Mutating a minibinder against TivB1

The target is TivB1, a transglycosylase of P-type type IV secretion in Gammaproteobacteria.

Target sequence: MNIYGFFIALLFLVSKGAWAFCYEKAGATYQIDPLLLIAISQVESGLNPNATNINKKGTKNQSEDIGLMQINSTWLPMLSDKWNITREKLISDPCQNVYVGAYILAMNISKNGVNWQSIGAYNAGFKEGRDAARIKYAKKVYNVYLDLKRGNRMDIIAKATKGERVK

Starting minibinder sequence: MTLKEIYEKMTVAELEKELRELEAKFEYYSPKLAKVVAFGGPDEDQDKYAEELDFIEYQMALVRKLLRERQ

Folding the sequences together gives this model.
């Protein structure tokens, strides 16, 4: 193997592990189990860094969910002001997307304690009358988390570890 | 005697008391499981809390069904 082949092979190995690093490093930074972050990413985007979804299209309350962790566009003013994070970065830098998702989950926990309502608020928010929606989402995430922990969905782990795009 | 048979012999007042006790147990274990899931922890703790919550939910479903039938 010549030196260029070595560097290409090394770069390829680092690239395949990059998303696993993202979940692990974001989890370490915000003190959240990386399996929970992967479970949320699976539920939100199917581990697709290019996933985008429009909410309430055509209304004054229209918003967009962006990337691996489906970061809602209502976060963009704060992300831009505080960390210079743009919509484009949330798609082009999957690690940045995961870090922001972990931050949001950590803020939910900080705000409302360590409970299933705080996990469910990742999707359903904290508005009154949303308790059932929060629990429904939390159960969906918990079921994926259990599959990952018990080794039942190793395809999800492989995808997160290899950094491959969802096709 | 099955748990269902035990509950079927209870009065409405006894079933209502049992439900309040089960709800208190649920509130004790529910955040403990969420903490293990959110932060990580020993598999033994996760299994213990999950099993306790599953059984509590089964018990509450039985009690709630009987209370509805006797209203």
């Amino acid at each position: 193997m010549n030196i260029y082949g070595f560097f290409i092979a090394l770069l390829f190995l680092v690239s395949k592990g990059a998303w696993a690093f993202c979940y692990e490093k974001a989890g370490a930074t915000y003190q959240i189990d990386p399996l929970l972050l992967i479970a949320i990413s699976q539920v939100e985007s199917g581990l697709n860094p290019n996933a985008t979804n429009i909410n309430k299209k055509g209304t004054k309350n229209q918003s967009e969910d962006i990337g691996l962790m489906q970061i809602n566009s209502t976060w963009l003013p704060m992300l831009s002001d505080k960390w210079n994070i743009t919509r484009e970065k949330l798609i082009s830098d999957p690690c940045q997307n995961v870090y922001v998702g972990a931050y949001i989950l950590a803020m939910n926990i900080s705000k409302n304690g360590v409970n299933w309502q705080s996990i469910g608020a990742y999707n359903a928010g904290f508005k009154e009358g949303r308790d059932a929606a929060r629990i429904k989402y939390a159960k969906k995430v918990y079921n994926v988390y259990l599959d990952l922990k018990r080794g039942n969905r190793m395809d999800i782990i492989a995808k997160a570890t290899k950094g491959e795009r969802v096709k | 005697m099955t748990l269902k048979e035990i509950y079927e012999k209870m009065t409405v007042a006894e079933l209502e008391k049992e439900l309040r006790e089960l709800e208190a147990k649920f509130e004790y274990y529910s955040p403990k499981l969420a903490k293990v899931v959110a932060f990580g922890g020993p598999d033994e703790d996760q299994d213990k809390y999950a099993e306790e919550l599953d059984f509590i939910e089964y018990q509450m479903a039985l009690v709630r069904k009987l209370l509805r039938e006797r209203q």

All structures and binding effects described here are computed predictions, not laboratory measurements.

What happens when the binder's Ala38 to Phe and Phe39 to Tyr, both in helix 2, are made together?

Result: Predicted binding is stronger, and this mutant replaces the start as the reference for comparison. Phe38 keeps alanine's backbone hydrogen bond to target Asp33 and adds packing against the target's Ile32, Leu36, Leu105, Ile109 and Val114. Tyr39 retains target Val114 but gives up Ile109. Covering a hydrophobic patch with the Phe38 ring probably helps, though neither mutation is tested alone.

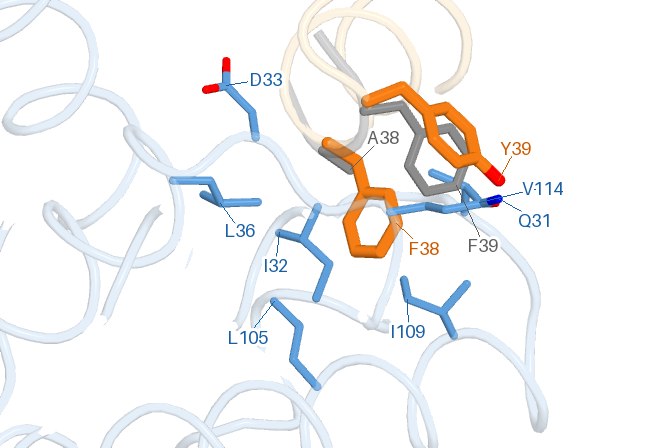
Ala38 to Phe and Phe39 to Tyr near target Leu36, Ile109 and Val114, with old side chains gray, new ones orange and target residues blue. In every panel, a dashed line is a polar contact in that particular model; only those that persist from model to model count as bonds in the text.

How does the binder respond to Leu33 to Phe with Tyr39 to Gln?

Result: The pair is predicted to impair binding severely. In the reference, Leu33 lies against target Trp116 and Tyr142, and Tyr39 against target Val114. The mutant cannot be placed reliably, so crowding at 33 and lost ring packing at 39 are only guesses.

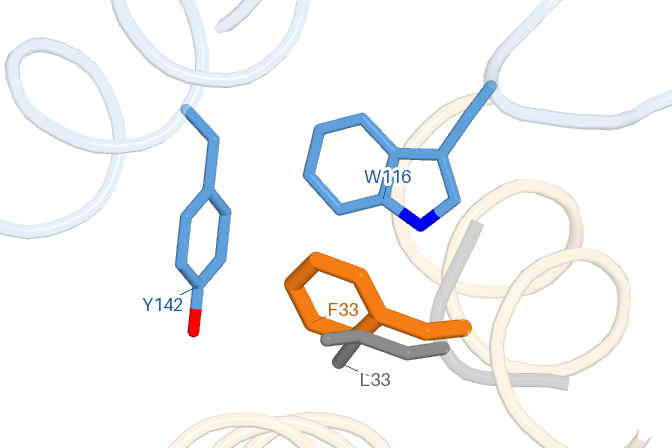
Leu33 to Phe beside target Trp116 and Tyr142.

What about Val37 to Ile with Tyr39 to Asn?

Result: Predicted affinity decreases sharply. Val37, in helix 2, nestles among the target's Leu36, Trp116, Tyr142 and Tyr145. Isoleucine may overfill that space, or polar asparagine may suit target Val114 poorly, but there is no trustworthy structure to inspect.

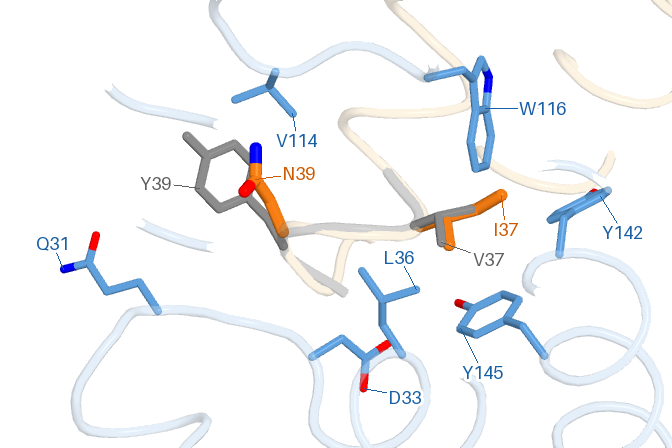
Val37 to Ile and Tyr39 to Asn, overlaid on the reference pose, near target Leu36, Val114, Trp116 and Tyr145.

What comes of Ala34 to Ile in helix 2 and Asp43 to Trp in helix 3?

Result: Predicted binding is much weaker. Ala34 rests on target Asn115 and Trp116, while Asp43 forms a salt bridge with target Lys149. The mutations add bulk at both sites and remove that bridge's negative charge, and the binder's placement becomes uncertain.

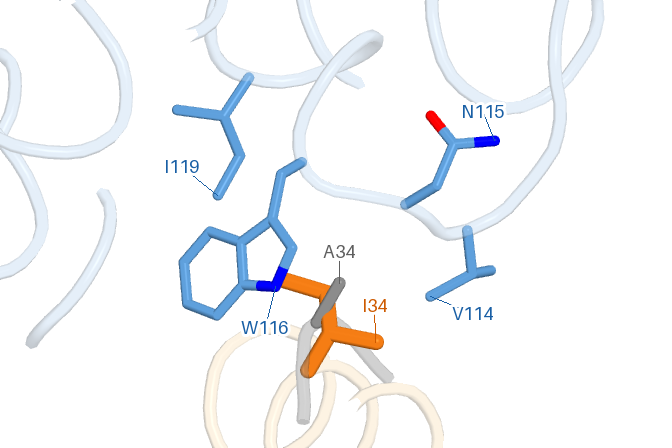
Ala34 to Ile beside target Val114, Asn115, Trp116 and Ile119.

How do Pro31 to Asn in helix 2 and Gln46 to Ile in helix 3 fare?

Result: They are predicted to improve binding, and both join the reference. Asn31 grazes target Val114, as proline did, and now Asn115 too. Position 46 trades a hydrogen bond to target Tyr145 for packing against target Lys149, which also gains a hydrogen bond from the backbone of binder Gly41. Removing proline may steady the helix, and isoleucine may suit lysine's hydrocarbon stem, but their contributions cannot be separated.

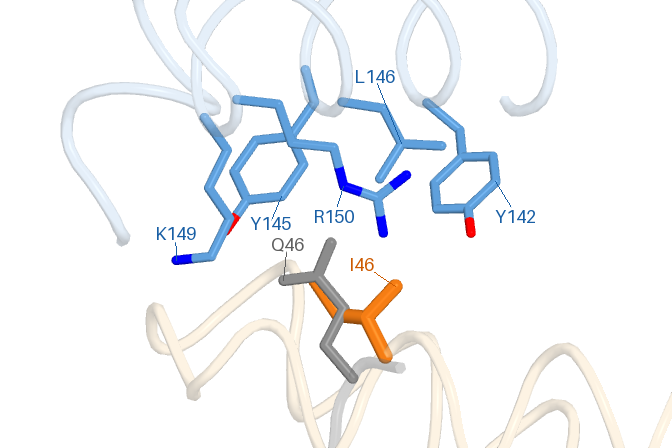
Gln46 to Ile near target Tyr145, Leu146 and Lys149.

What is the effect of Ala34 to Leu plus Ala50 to Leu?

Result: The combination is predicted to be strongly deleterious. Leu34 reaches target Val114 and Ile119 in addition to Asn115 and Trp116, and binder Ser30 gains a hydrogen bond to that tryptophan. In helix 3, Ala50 only brushes target Tyr142, and leucine adds a faint contact with target Arg150. These extra contacts do not explain the loss, though the larger side chains might strain the fit.

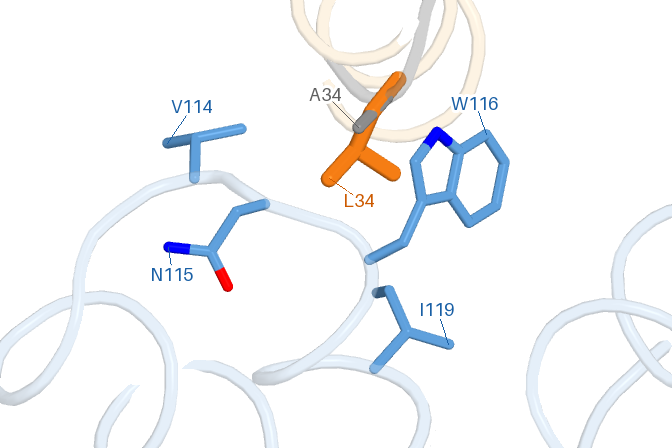
Ala34 to Leu beside target Val114, Asn115, Trp116 and Ile119.

Where do Asn31 to His and Val37 to Trp lead?

Result: Predicted affinity decreases greatly, and no dependable complex emerges. Asn31 hardly meets the target, whereas Val37 is surrounded by it, making the bulky tryptophan the likelier cause.

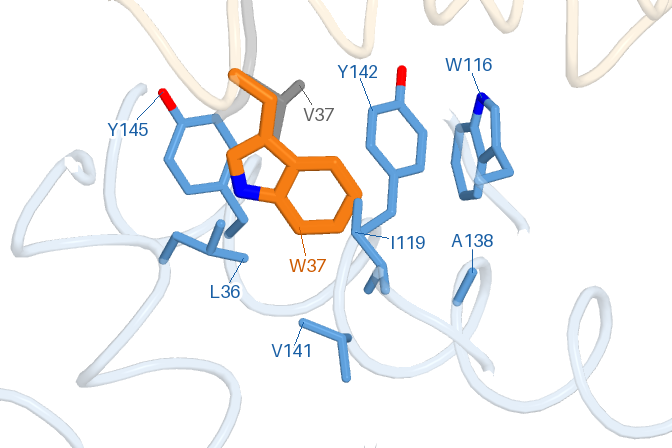
Val37 to Trp among target Leu36, Trp116, Tyr142 and Tyr145.

What does Val37 to Trp do alone?

Result: It is predicted to diminish binding steeply even without His31. Tryptophan keeps valine's partners and also reaches target Ile119 and Val141. The site plausibly fits a compact side chain, so a large ring can touch more residues while seating the helix less well.

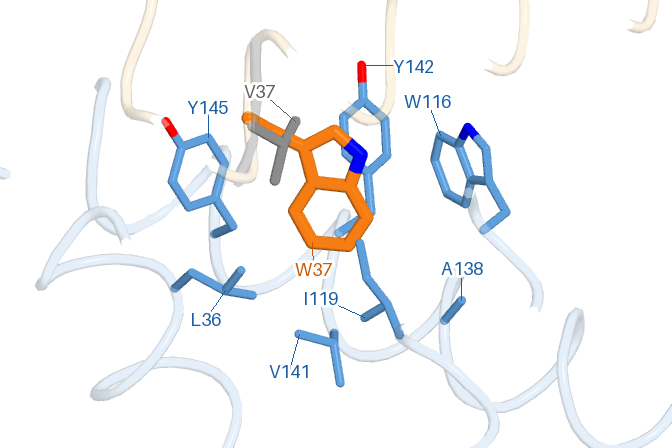
Val37 to Trp alone, with target Trp116, Ile119, Val141 and Tyr142.

And Ala34 to Ile on its own?

Result: Predicted binding is weaker, though the drop is smaller than it was alongside Trp43. Like leucine, isoleucine adds target Val114 and Ile119 to alanine's contacts, and binder Ser30 gains its hydrogen bond to target Trp116. Alanine's methyl group may be all that fits comfortably this close to the target.

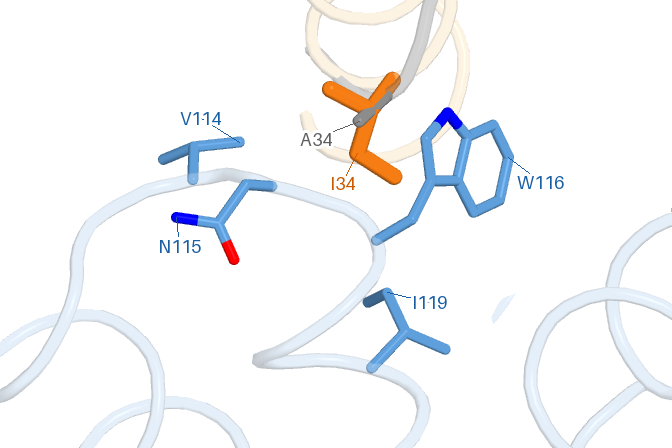
Ala34 to Ile alone, near target Val114, Asn115, Trp116 and Ile119.

How does Val37 to Tyr compare with the reference?

Result: It is predicted to be highly deleterious. Valine's snug contacts with target Leu36 and the nearby aromatic rings give way to an uncertain binding mode. As with tryptophan, excess size is a reasonable explanation.

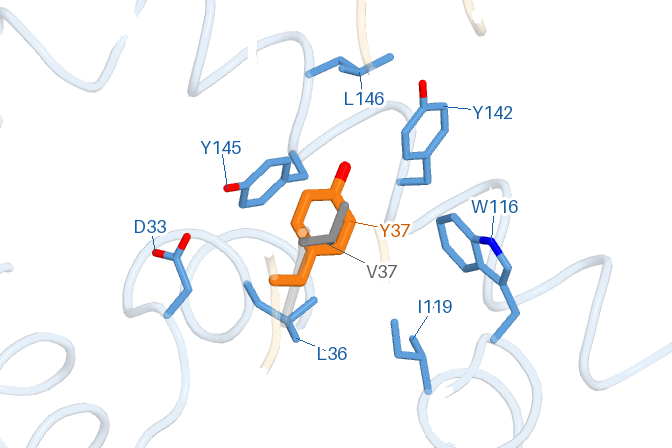
Val37 to Tyr among target Leu36, Trp116, Tyr142 and Tyr145.

What follows from Leu33 to Ala with Asp47 to Pro?

Result: Predicted binding is far weaker, with no reliable placement. Alanine probably cannot match leucine's reach to target Trp116 and Tyr142. Proline cannot keep Asp47's salt bridge to target Arg150 and may distort helix 3. Either mutation could be responsible.

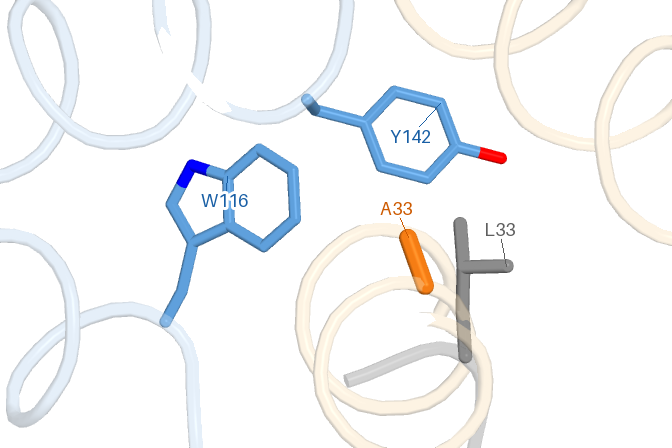
Leu33 to Ala beside target Trp116 and Tyr142.

What if Lys35 to Ala is paired with Tyr39 to Glu?

Result: This mutant is predicted to impair binding greatly. Both original side chains lean on target Val114. Shortening one and making the other negative could uncover that nonpolar residue and repel target Asp33, although the modelled complex is too uncertain to confirm it.

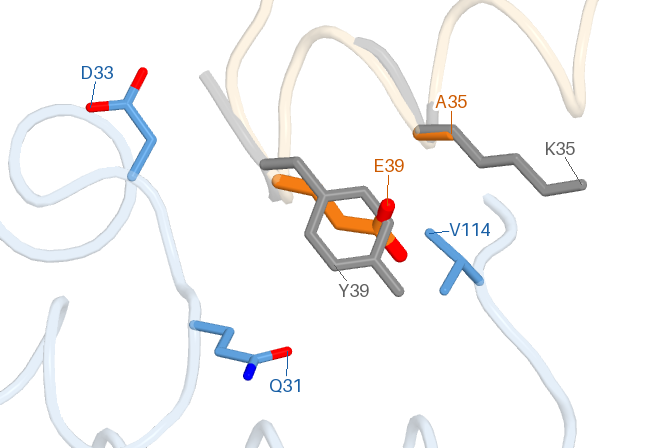
Lys35 to Ala and Tyr39 to Glu, overlaid on the reference pose, near target Gln31, Asp33 and Val114.

How does Ile46 to Met turn out?

Result: It is predicted to be about neutral, so the reference keeps Ile46. Methionine retains target Lys149 and extends to target Tyr145 and Leu146, while binder Ser30 again gains its hydrogen bond. Either nonpolar side chain seems to serve here.

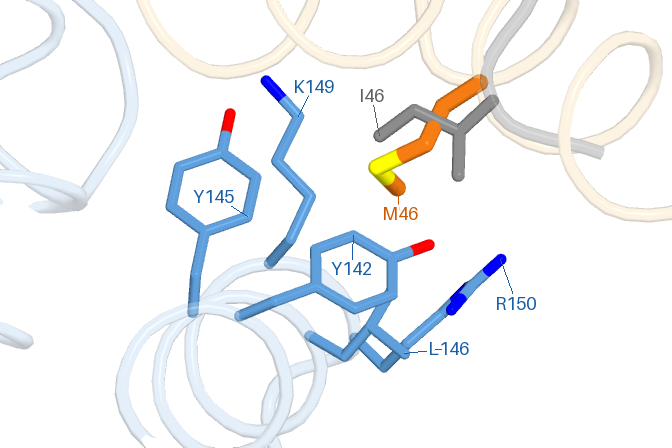
Ile46 to Met near target Tyr145, Leu146 and Lys149.

What do Phe38 to Asp and Ile46 to Glu do together?

Result: Predicted affinity decreases markedly, and the binder has no well-defined position. Both mutations replace nonpolar packing with negative charge. Burying aspartate against the target's Ile32, Leu36, Leu105 and Ile109 would likely be costly, even if glutamate could pair with target Lys149.

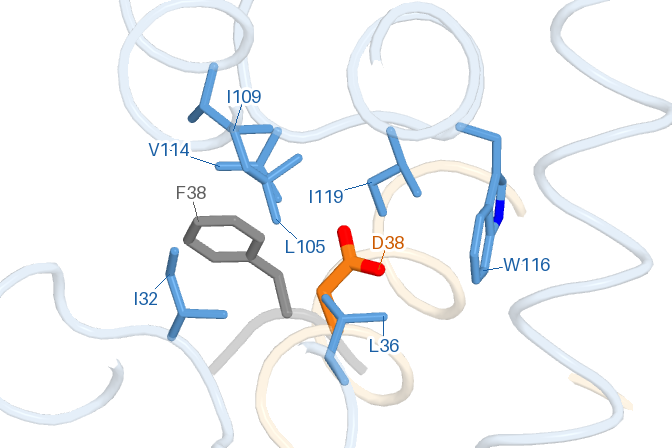
Phe38 to Asp, overlaid on the reference pose, facing target Ile32, Leu36, Leu105 and Ile109.

What about Phe38 to Thr alone?

Result: Predicted binding is much weaker. Threonine preserves the backbone hydrogen bond to target Asp33, but of the hydrophobic patch it reaches only Val114. The binder also appears to shift: Leu33 and Ala34 lose their packing against target Trp116, and Ser30 its backbone hydrogen bond to it. Binder Phe26 and Ser30 now lie against that tryptophan, and binder Glu57 pairs with target Lys139, without making up the loss. This supports Phe38 as an anchor.

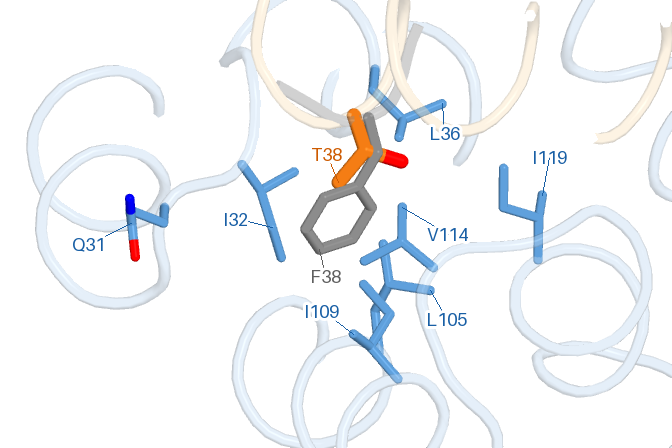
Phe38 to Thr facing target Ile32, Leu36, Leu105, Ile109 and Val114.

What does Ala50 to Thr bring?

Result: It is predicted to boost binding and is carried into the reference. Threonine, like alanine, only skims target Tyr142. Binder Ser30 gains its hydrogen bond to target Trp116, but that also happens in mutants that fare no better or worse, so the contacts leave this gain unexplained.

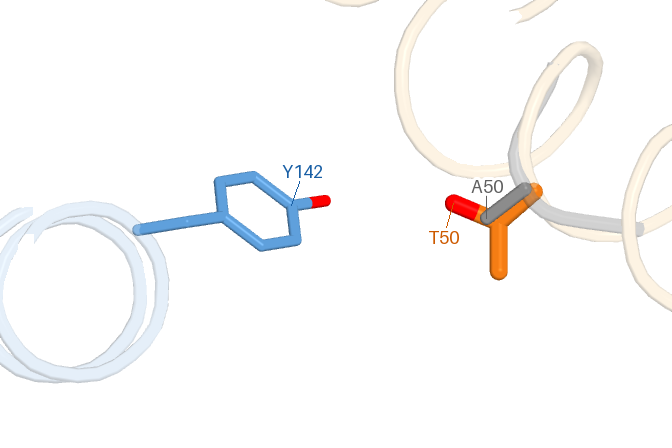
Ala50 to Thr beside target Tyr142.

The best design combines Pro31 to Asn, Ala38 to Phe, Phe39 to Tyr, Gln46 to Ile and Ala50 to Thr. Its predicted binding is far stronger than the start's, and its interface is modelled with confidence.

Final sequence: MTLKEIYEKMTVAELEKELRELEAKFEYYSNKLAKVVFYGGPDEDIDKYTEELDFIEYQMALVRKLLRERQ

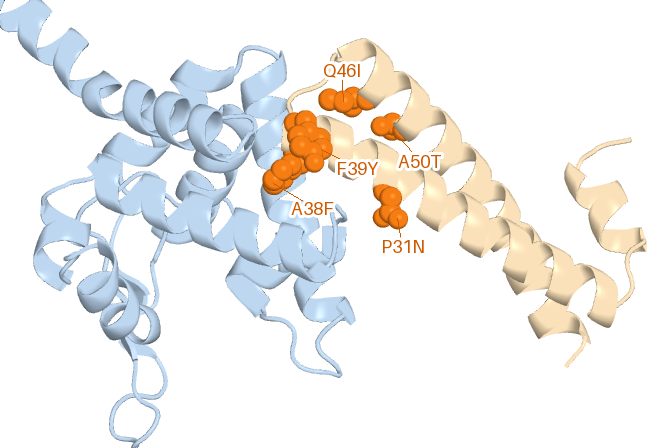
The final complex, with the target pale blue, the binder pale orange and side chains that differ from the start as orange spheres.

Against TivB1, the predictions favor a helix that places one large hydrophobic side chain beside compact ones. Binder Phe38 covers the target's aliphatic patch while its backbone bonds to target Asp33. Small Ala34 and Val37 fit against target Trp116, where the larger replacements tested alone reduce predicted affinity despite any added contacts. Leu33, Lys35 and an aromatic residue at 39 supply flanking packing, though the evidence for them comes only from paired mutations.

In helix 3, the predictions favor nonpolar isoleucine or methionine at 46, against target Lys149, and threonine at 50, and the best design keeps Asp47 paired with target Arg150. They argue against bulk at 34 or 37 and a small polar or charged residue at 38, and more tentatively against Gln, Asn or Glu at 39 and proline at 47.